Student: The target is a transcriptional regulator: MKELTKAEEQVMQILWQLGQGFVKDILDQLPEPKPAYNTVSTIVRILEKKGFVGYKAYGKTHEYYPLIARDDYRHFYLKNFMAGYFGGSLKRLVSFFAKEENMDLKELEEMLKHVKEDLNNPEDE

The starting minibinder is: LLERILRIYTARLPPRPDLDEDDRGYEPYVALVKEDGKWYLYVWFQDPNGNVAGEERYPLAYVLQ

Structure prediction before any mutation:
Amino acid sequence: MKELTKAEEQVMQILWQLGQGFVKDILDQLPEPKPAYNTVSTIVRILEKKGFVGYKAYGKTHEYYPLIARDDYRHFYLKNFMAGYFGGSLKRLVSFFAKEENMDLKELEEMLKHVKEDLNNPEDE
Amino acid sequence: LLERILRIYTARLPPRPDLDEDDRGYEPYVALVKEDGKWYLYVWFQDPNGNVAGEERYPLAYVLQ
């Protein structure tokens, strides 16, 4: 799985919301000012080459649908984010905020306590 | 009303060296947010005009597993 550009991710977010769609359906959901139809079509072709979308053919047009689940991409992105900025290290993340934001030790201890409690309470329900 | 967000720690991050050239000009940001009694990691990008892109929210427990 590859990381998406911001434009590619914007299109994927629309497809995850719609479930499936033609390029026109995706374009209709984009904010103003809208890109050209061919711009969106090109992005969808890139997403197909990256393995993010499949399609069903309806004559000359294609109805696209996600092949990668939104949550699977979100977990992949988080791993890459942590690796890129914090070496995949919780210690580095915590140290970063302690240094950069002057987060005190009491706040840090409270945060870790609440996070441990959250591990016992499923967040995805 | 204030119970929804109790604490916010926000920081700008340096650009990643592996950033796609189509995403140049986006600045990465991260926050630790206490929201409704639970901690979250927020990640997002801002373009030069300050517009937000690519915002994601993760329960901090997922980061710390």

All structures and binding effects here are computed predictions, not measurements. What does Asp20Leu + Val43Ile do?

Tutor: It is predicted to stabilize the complex and becomes the template, the design we build on. Binder loop residue 20 leaves target Thr5 and only grazes Glu3. Strand residue 43 stays against target Phe81, where a larger side chain may fit more snugly, though either substitution could be responsible.

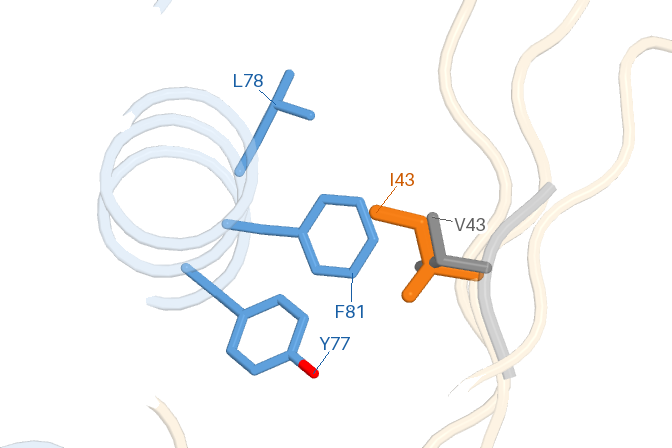
Val43Ile is shown with the old side chain gray, the new one orange, and target Tyr77, Leu78 and Phe81 blue. Only one of the repeated predictions is pictured each time, with dashes for its possible hydrogen bonds; the discussion ignores those that don't recur across predictions.

Student: And Leu13Arg + Gly54Thr?

Tutor: That is far inferior by the score, so the template stays. Binder Leu13 nestles among target Phe81, Tyr85, Phe86 and Phe96; arginine keeps only Tyr85, and the binder shifts. Charge probably suits this aromatic patch poorly, although binder Thr54, now against target Glu9 and Tyr77, may contribute.

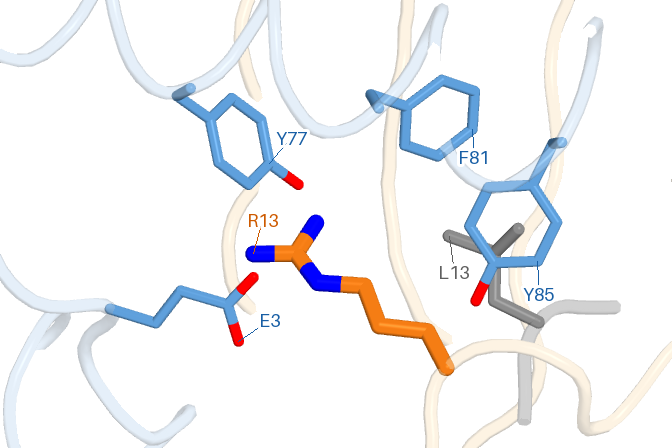
Leu13Arg appears near target Phe81 and Tyr85, with the old binder overlaid on the new pose.

Student: What about Arg16Ser + Pro28Trp + Phe45Ile + Ala61Ile?

Tutor: It is predicted to be very harmful. In the template, binder Arg16 meets target Tyr85, binder Phe45 meets target Lys6 and Tyr77, and binder Ala61 meets target Leu119. The variant cannot be placed reliably, so the cause is unclear.

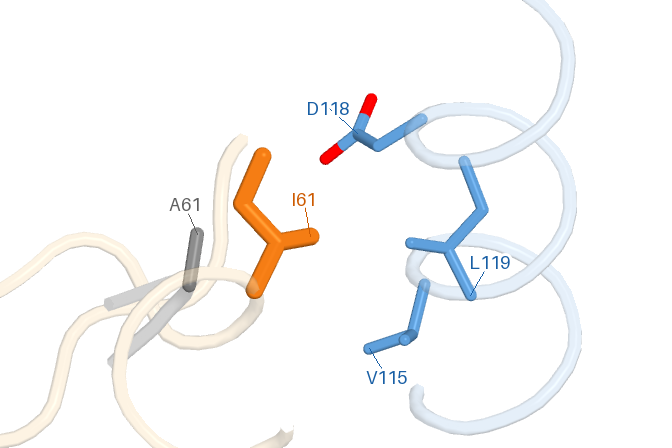
Ala61Ile is shown with target Val115, Asp118 and Leu119.

Student: How does Asp22Glu + Lys34Arg fare?

Tutor: It is predicted to boost binding, and both substitutions enter the template. Neither position had a steady contact; now binder Glu22 reaches from its loop to target Thr5, and binder Arg34 brushes target His114. Extra reach with unchanged charge may help.

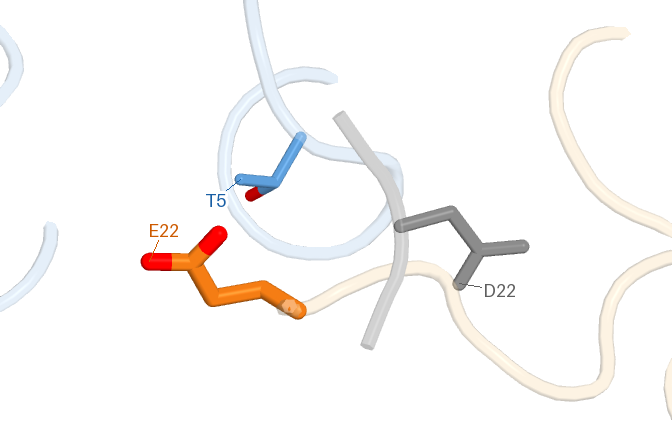
Asp22Glu is shown beside target Thr5.

Student: And Lys38Glu + Tyr58Leu?

Tutor: This pair is predicted to destabilize the complex and is dropped. Binder residue 38 trades a salt bridge with target Glu123 for likely repulsion from Asp118 and Glu125. Binder Leu58 still touches target Arg74 and Leu78 but lacks tyrosine's hydrogen bond to the Arg74 backbone.

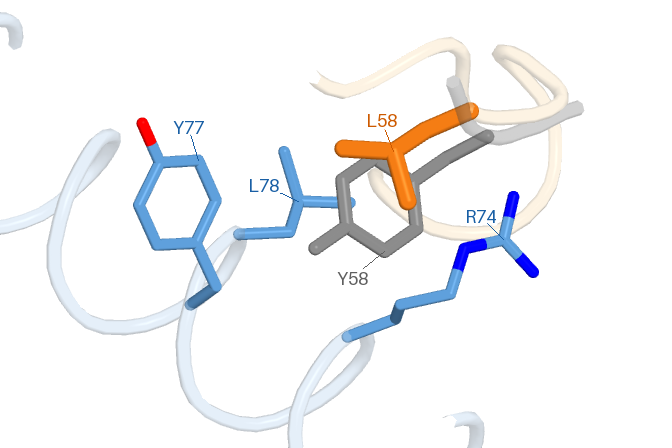
Tyr58Leu appears with target Arg74, Tyr77 and Leu78.

Student: What of Ala11Leu + Lys38His + Glu56Ala + Leu64Arg?

Tutor: By the score, it is far inferior. Binder Ala56 gives up salt bridges to target Arg70 and Arg74, while Arg64, in the binder's helix, loses target Leu90 and Val115. Those losses plausibly outweigh new contacts from binder Leu11 and His38 to target Glu100 and Asp118, respectively.

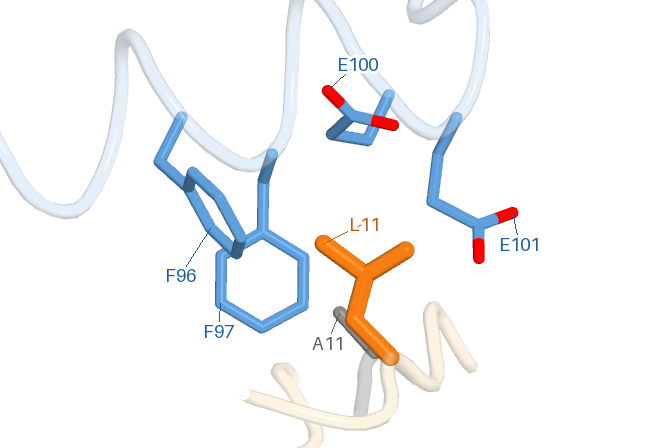
Ala11Leu is shown with target Phe96, Phe97, Glu100 and Glu101.

Student: And Tyr9Phe + Pro59Asp?

Tutor: It is predicted to be harmless but no improvement, so the template stands. Binder residue 9 loses its hydrogen bond to target Glu107 yet keeps Phe97 and Met103, suggesting the ring matters more than the hydroxyl. Binder Asp59 sits near target Asp118 without an evident net penalty.

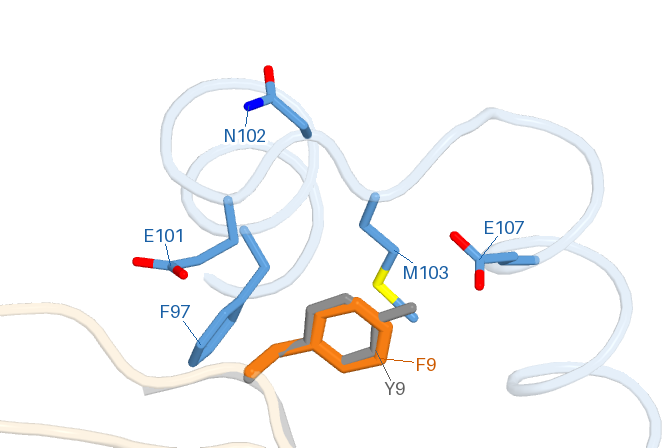
Tyr9Phe appears with target Phe97, Met103 and Glu107.

Student: What does Arg12His + Arg34Trp do?

Tutor: It is predicted to diminish binding. Binder residue 12 still just grazes target Phe96, and binder Trp34 rests more fully on target His114. These local contacts don't explain the decline, though elsewhere binder Phe45 loses target Phe81.

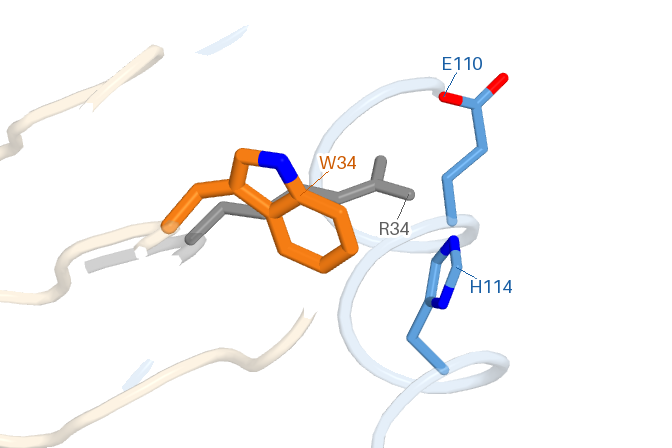
Arg34Trp is shown with target Glu110 and His114.

Student: How about Leu13Val + Leu32Arg + Ala61Asn + Val63Tyr?

Tutor: That is predicted to destabilize the complex severely, and no trustworthy arrangement emerges. Binder Leu32 normally lies against target Phe97 and Met111, and binder Val63 against target Leu78 and Met82. Burying a charge at 32 is one plausible cause among several.

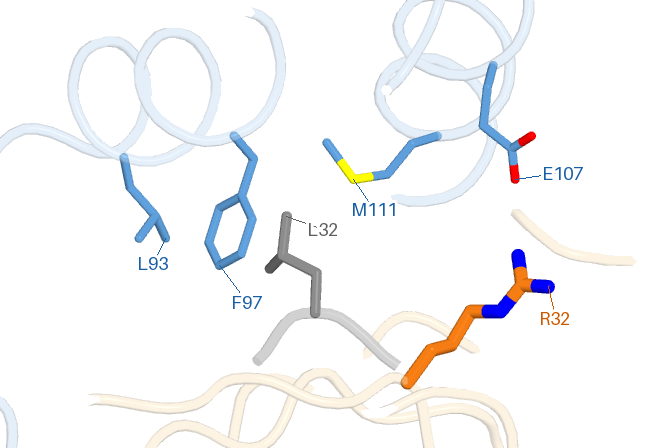
Leu32Arg is overlaid on the earlier pose, near target Leu93, Phe97 and Met111.

Student: And Thr10Ile + Lys38Phe + Tyr40Arg + Tyr58Phe?

Tutor: This design is superior by the score and becomes the template. The salt bridge to target Glu123 passes from binder residue 38 to Arg40 on the same strand, while binder Phe38 lies against target Asp118 and Glu123. Binder Phe58 loses the hydroxyl's hydrogen bond but adds target Tyr77, and binder Ile10 remains peripheral. Broader packing may explain the gain, but no substitution is isolated.

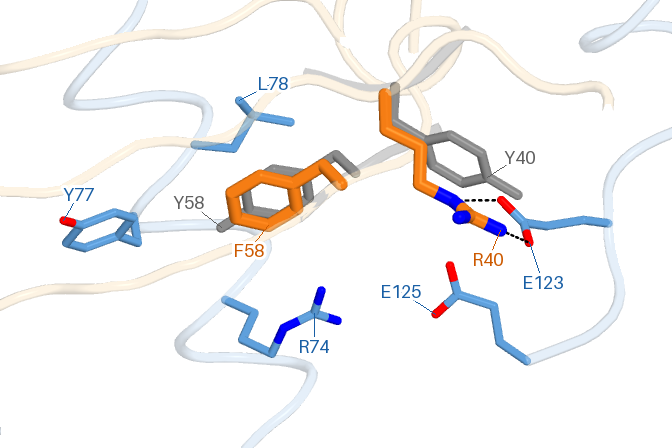
Tyr58Phe + Tyr40Arg appears with target Arg74, Tyr77, Leu78 and Glu123.

Student: What about Tyr9Phe + Ile10Thr + Ile43Val + Pro59Ser?

Tutor: It is predicted to be harmful and is set aside. Binder residue 9 again loses its bond to target Glu107, a loss tolerated earlier, while the other three keep most contacts. Lost packing elsewhere, including binder Phe58 against target Tyr77, may matter.

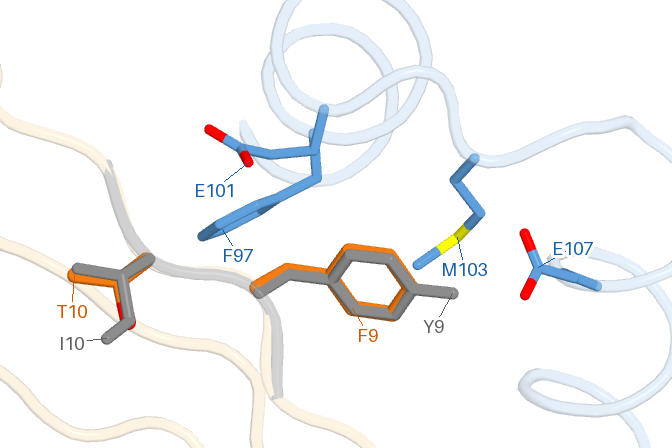
Tyr9Phe + Ile10Thr is shown with target Phe97, Glu101 and Glu107.

Student: And Ala11Val + Phe38Arg?

Tutor: Predicted binding is about unchanged, and the template stays. Binder Val11 adds target Glu100, and binder Arg38 forms a salt bridge with target Asp118 and a hydrogen bond to the Asn121 backbone. Such polar gains may merely repay the cost of shedding water.

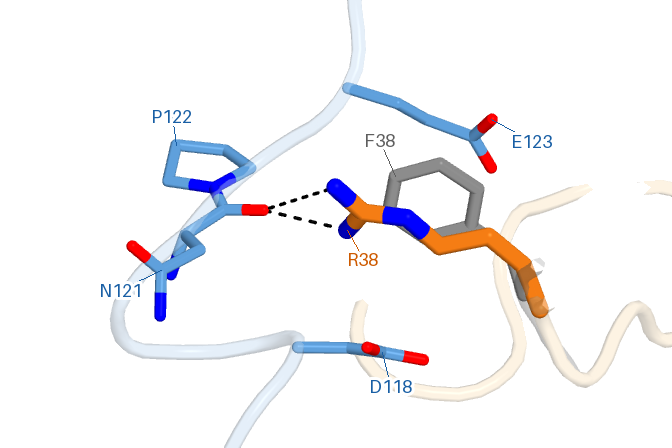
Phe38Arg appears with target Asp118, Asn121 and Glu123.

Student: How does Glu56Val + Val63Phe fare?

Tutor: It is predicted to diminish binding sharply. Binder Val56 keeps target Tyr77 but cannot pair with Arg70 and Arg74. This echoes the design containing Glu56Ala and suggests the charge matters, although the bulkier binder Phe63, which adds target Leu78, could also be responsible.

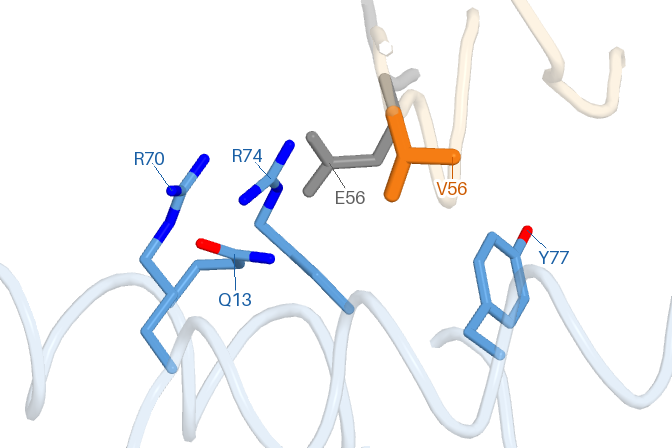
Glu56Val is shown with target Arg70, Arg74 and Tyr77.

Student: And Phe45Tyr + Ala61Ser?

Tutor: The pair is far inferior by the score. The binder shifts, its residue 45 losing target Lys6 and Phe81, and its residue 61 losing target Asp118 and only skimming Leu119. Each substitution adds a hydroxyl where close packing may leave no room.

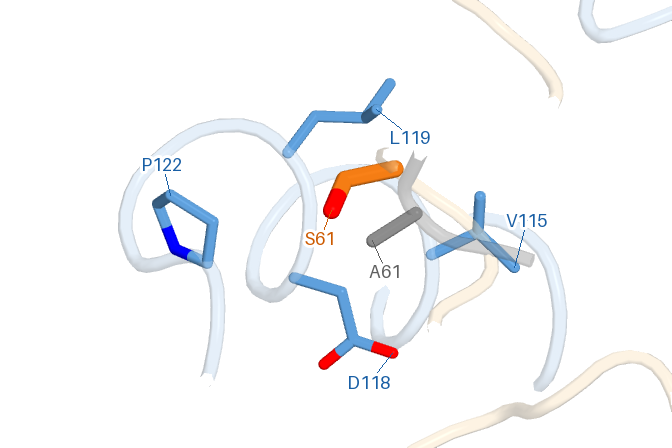
Ala61Ser appears with target Asp118, Leu119 and Pro122.

Student: What does Leu6Thr + Phe38Arg do?

Tutor: It is level with the template by the score and is not adopted. Binder residue 6 has no steady contact either way. Binder Arg38 pairs with target Asp118 and Glu123, but binder Arg34 and Trp39 lose target His114. Arginine and phenylalanine again look interchangeable here.

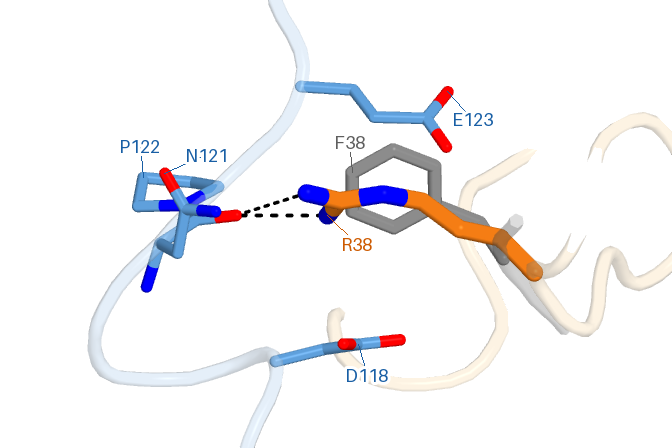
Phe38Arg is shown beside target Asp118, Asn121, Pro122 and Glu123.

Student: And Tyr9Met + Val30Tyr + Phe58Leu + Val63Pro?

Tutor: It is predicted to be very harmful, with no dependable placement from which to read contacts. Tyrosine may crowd binder position 30, where valine meets target Phe81 and Phe97, and proline may distort the binder's helix.

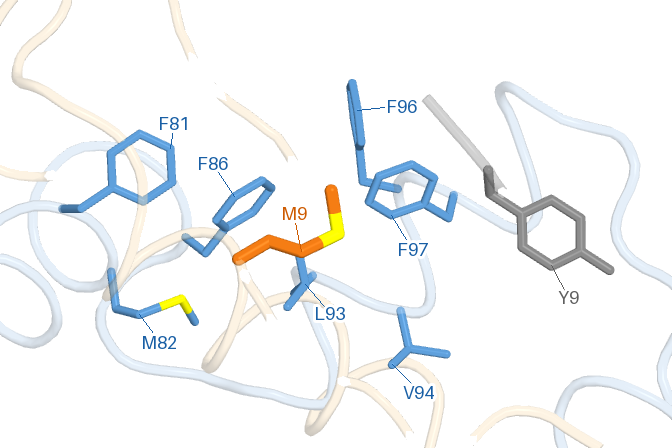
Tyr9Met is overlaid on the earlier pose, with target Phe81, Phe96 and Phe97.

Student: What about Arg34Tyr + Ile43Arg + Ala61Leu + Leu64Arg?

Tutor: That is predicted to destabilize the complex greatly. Binder Arg43 gains a salt bridge to target Glu9 but abandons Phe81, and binder Arg64 loses target Leu90, Val115 and Leu119. The new ion pair probably cannot replace that hydrophobic packing. Binder Tyr34 also leaves target His114.

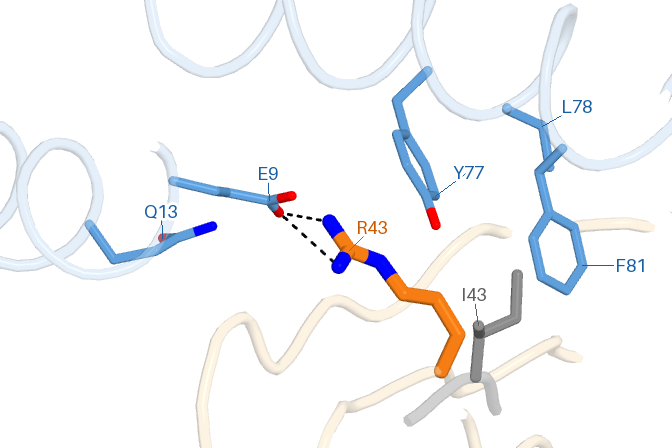
Ile43Arg appears with target Glu9, Tyr77 and Phe81.

Student: And Leu13Trp + Pro28Trp + Arg34Leu + Gly54His?

Tutor: By the score, it is far inferior. Binder Trp13 loses target Phe81, and binder Trp28 loses target Tyr85, although binder His54 gains hydrogen bonds to target Glu9 and Gln13. The tryptophans may be too bulky for this aromatic patch.

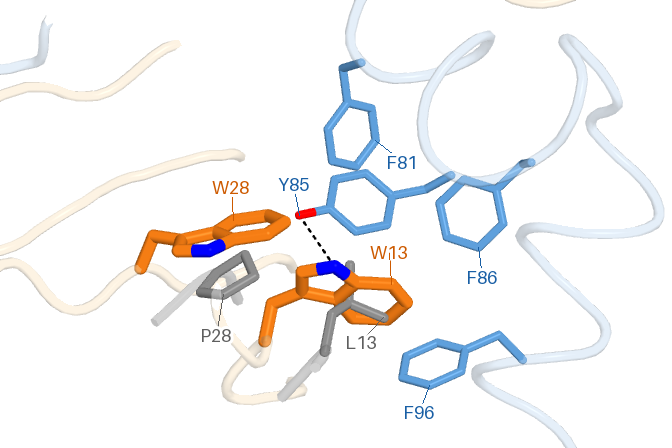
Leu13Trp + Pro28Trp is shown with target Phe81, Tyr85, Phe86 and Phe96.

Student: Which design is best overall?

Tutor: The one carrying Thr10Ile + Asp20Leu + Asp22Glu + Lys34Arg + Lys38Phe + Tyr40Arg + Val43Ile + Tyr58Phe. It is far superior to the start by the score, with a confidently predicted interface: LLERILRIYIARLPPRPDLLEEDRGYEPYVALVREDGFWRLYIWFQDPNGNVAGEERFPLAYVLQ

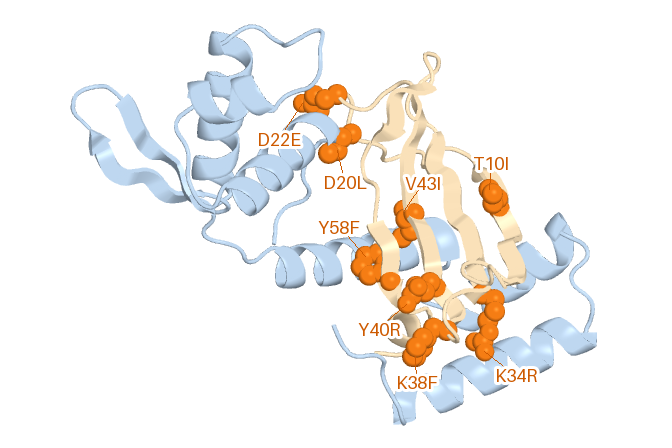
The final complex shows the target in pale blue, the binder in pale orange, and side chains that differ from the start as orange spheres.

Student: What does this target want from a binder?

Tutor: Since substitutions come in groups, individual roles are inferences. The predictions favor moderately sized hydrophobic side chains at binder positions 13, 30, 32 and 43, against the aromatic surface around target Phe81 and Phe97, with rings at binder positions 9, 45 and 58. On the binder's helix, they favor small Ala61 and aliphatic Val63 and Leu64, facing target Met82, Leu90, Val115 and Leu119.

Around that core, they favor binder Glu56 beside target Arg70 and Arg74, and binder Arg40, with phenylalanine or arginine at 38, near target Asp118 and Glu123. They disfavor an acid at 38, losing the acid at 56, and charge or excess bulk in the hydrophobic core.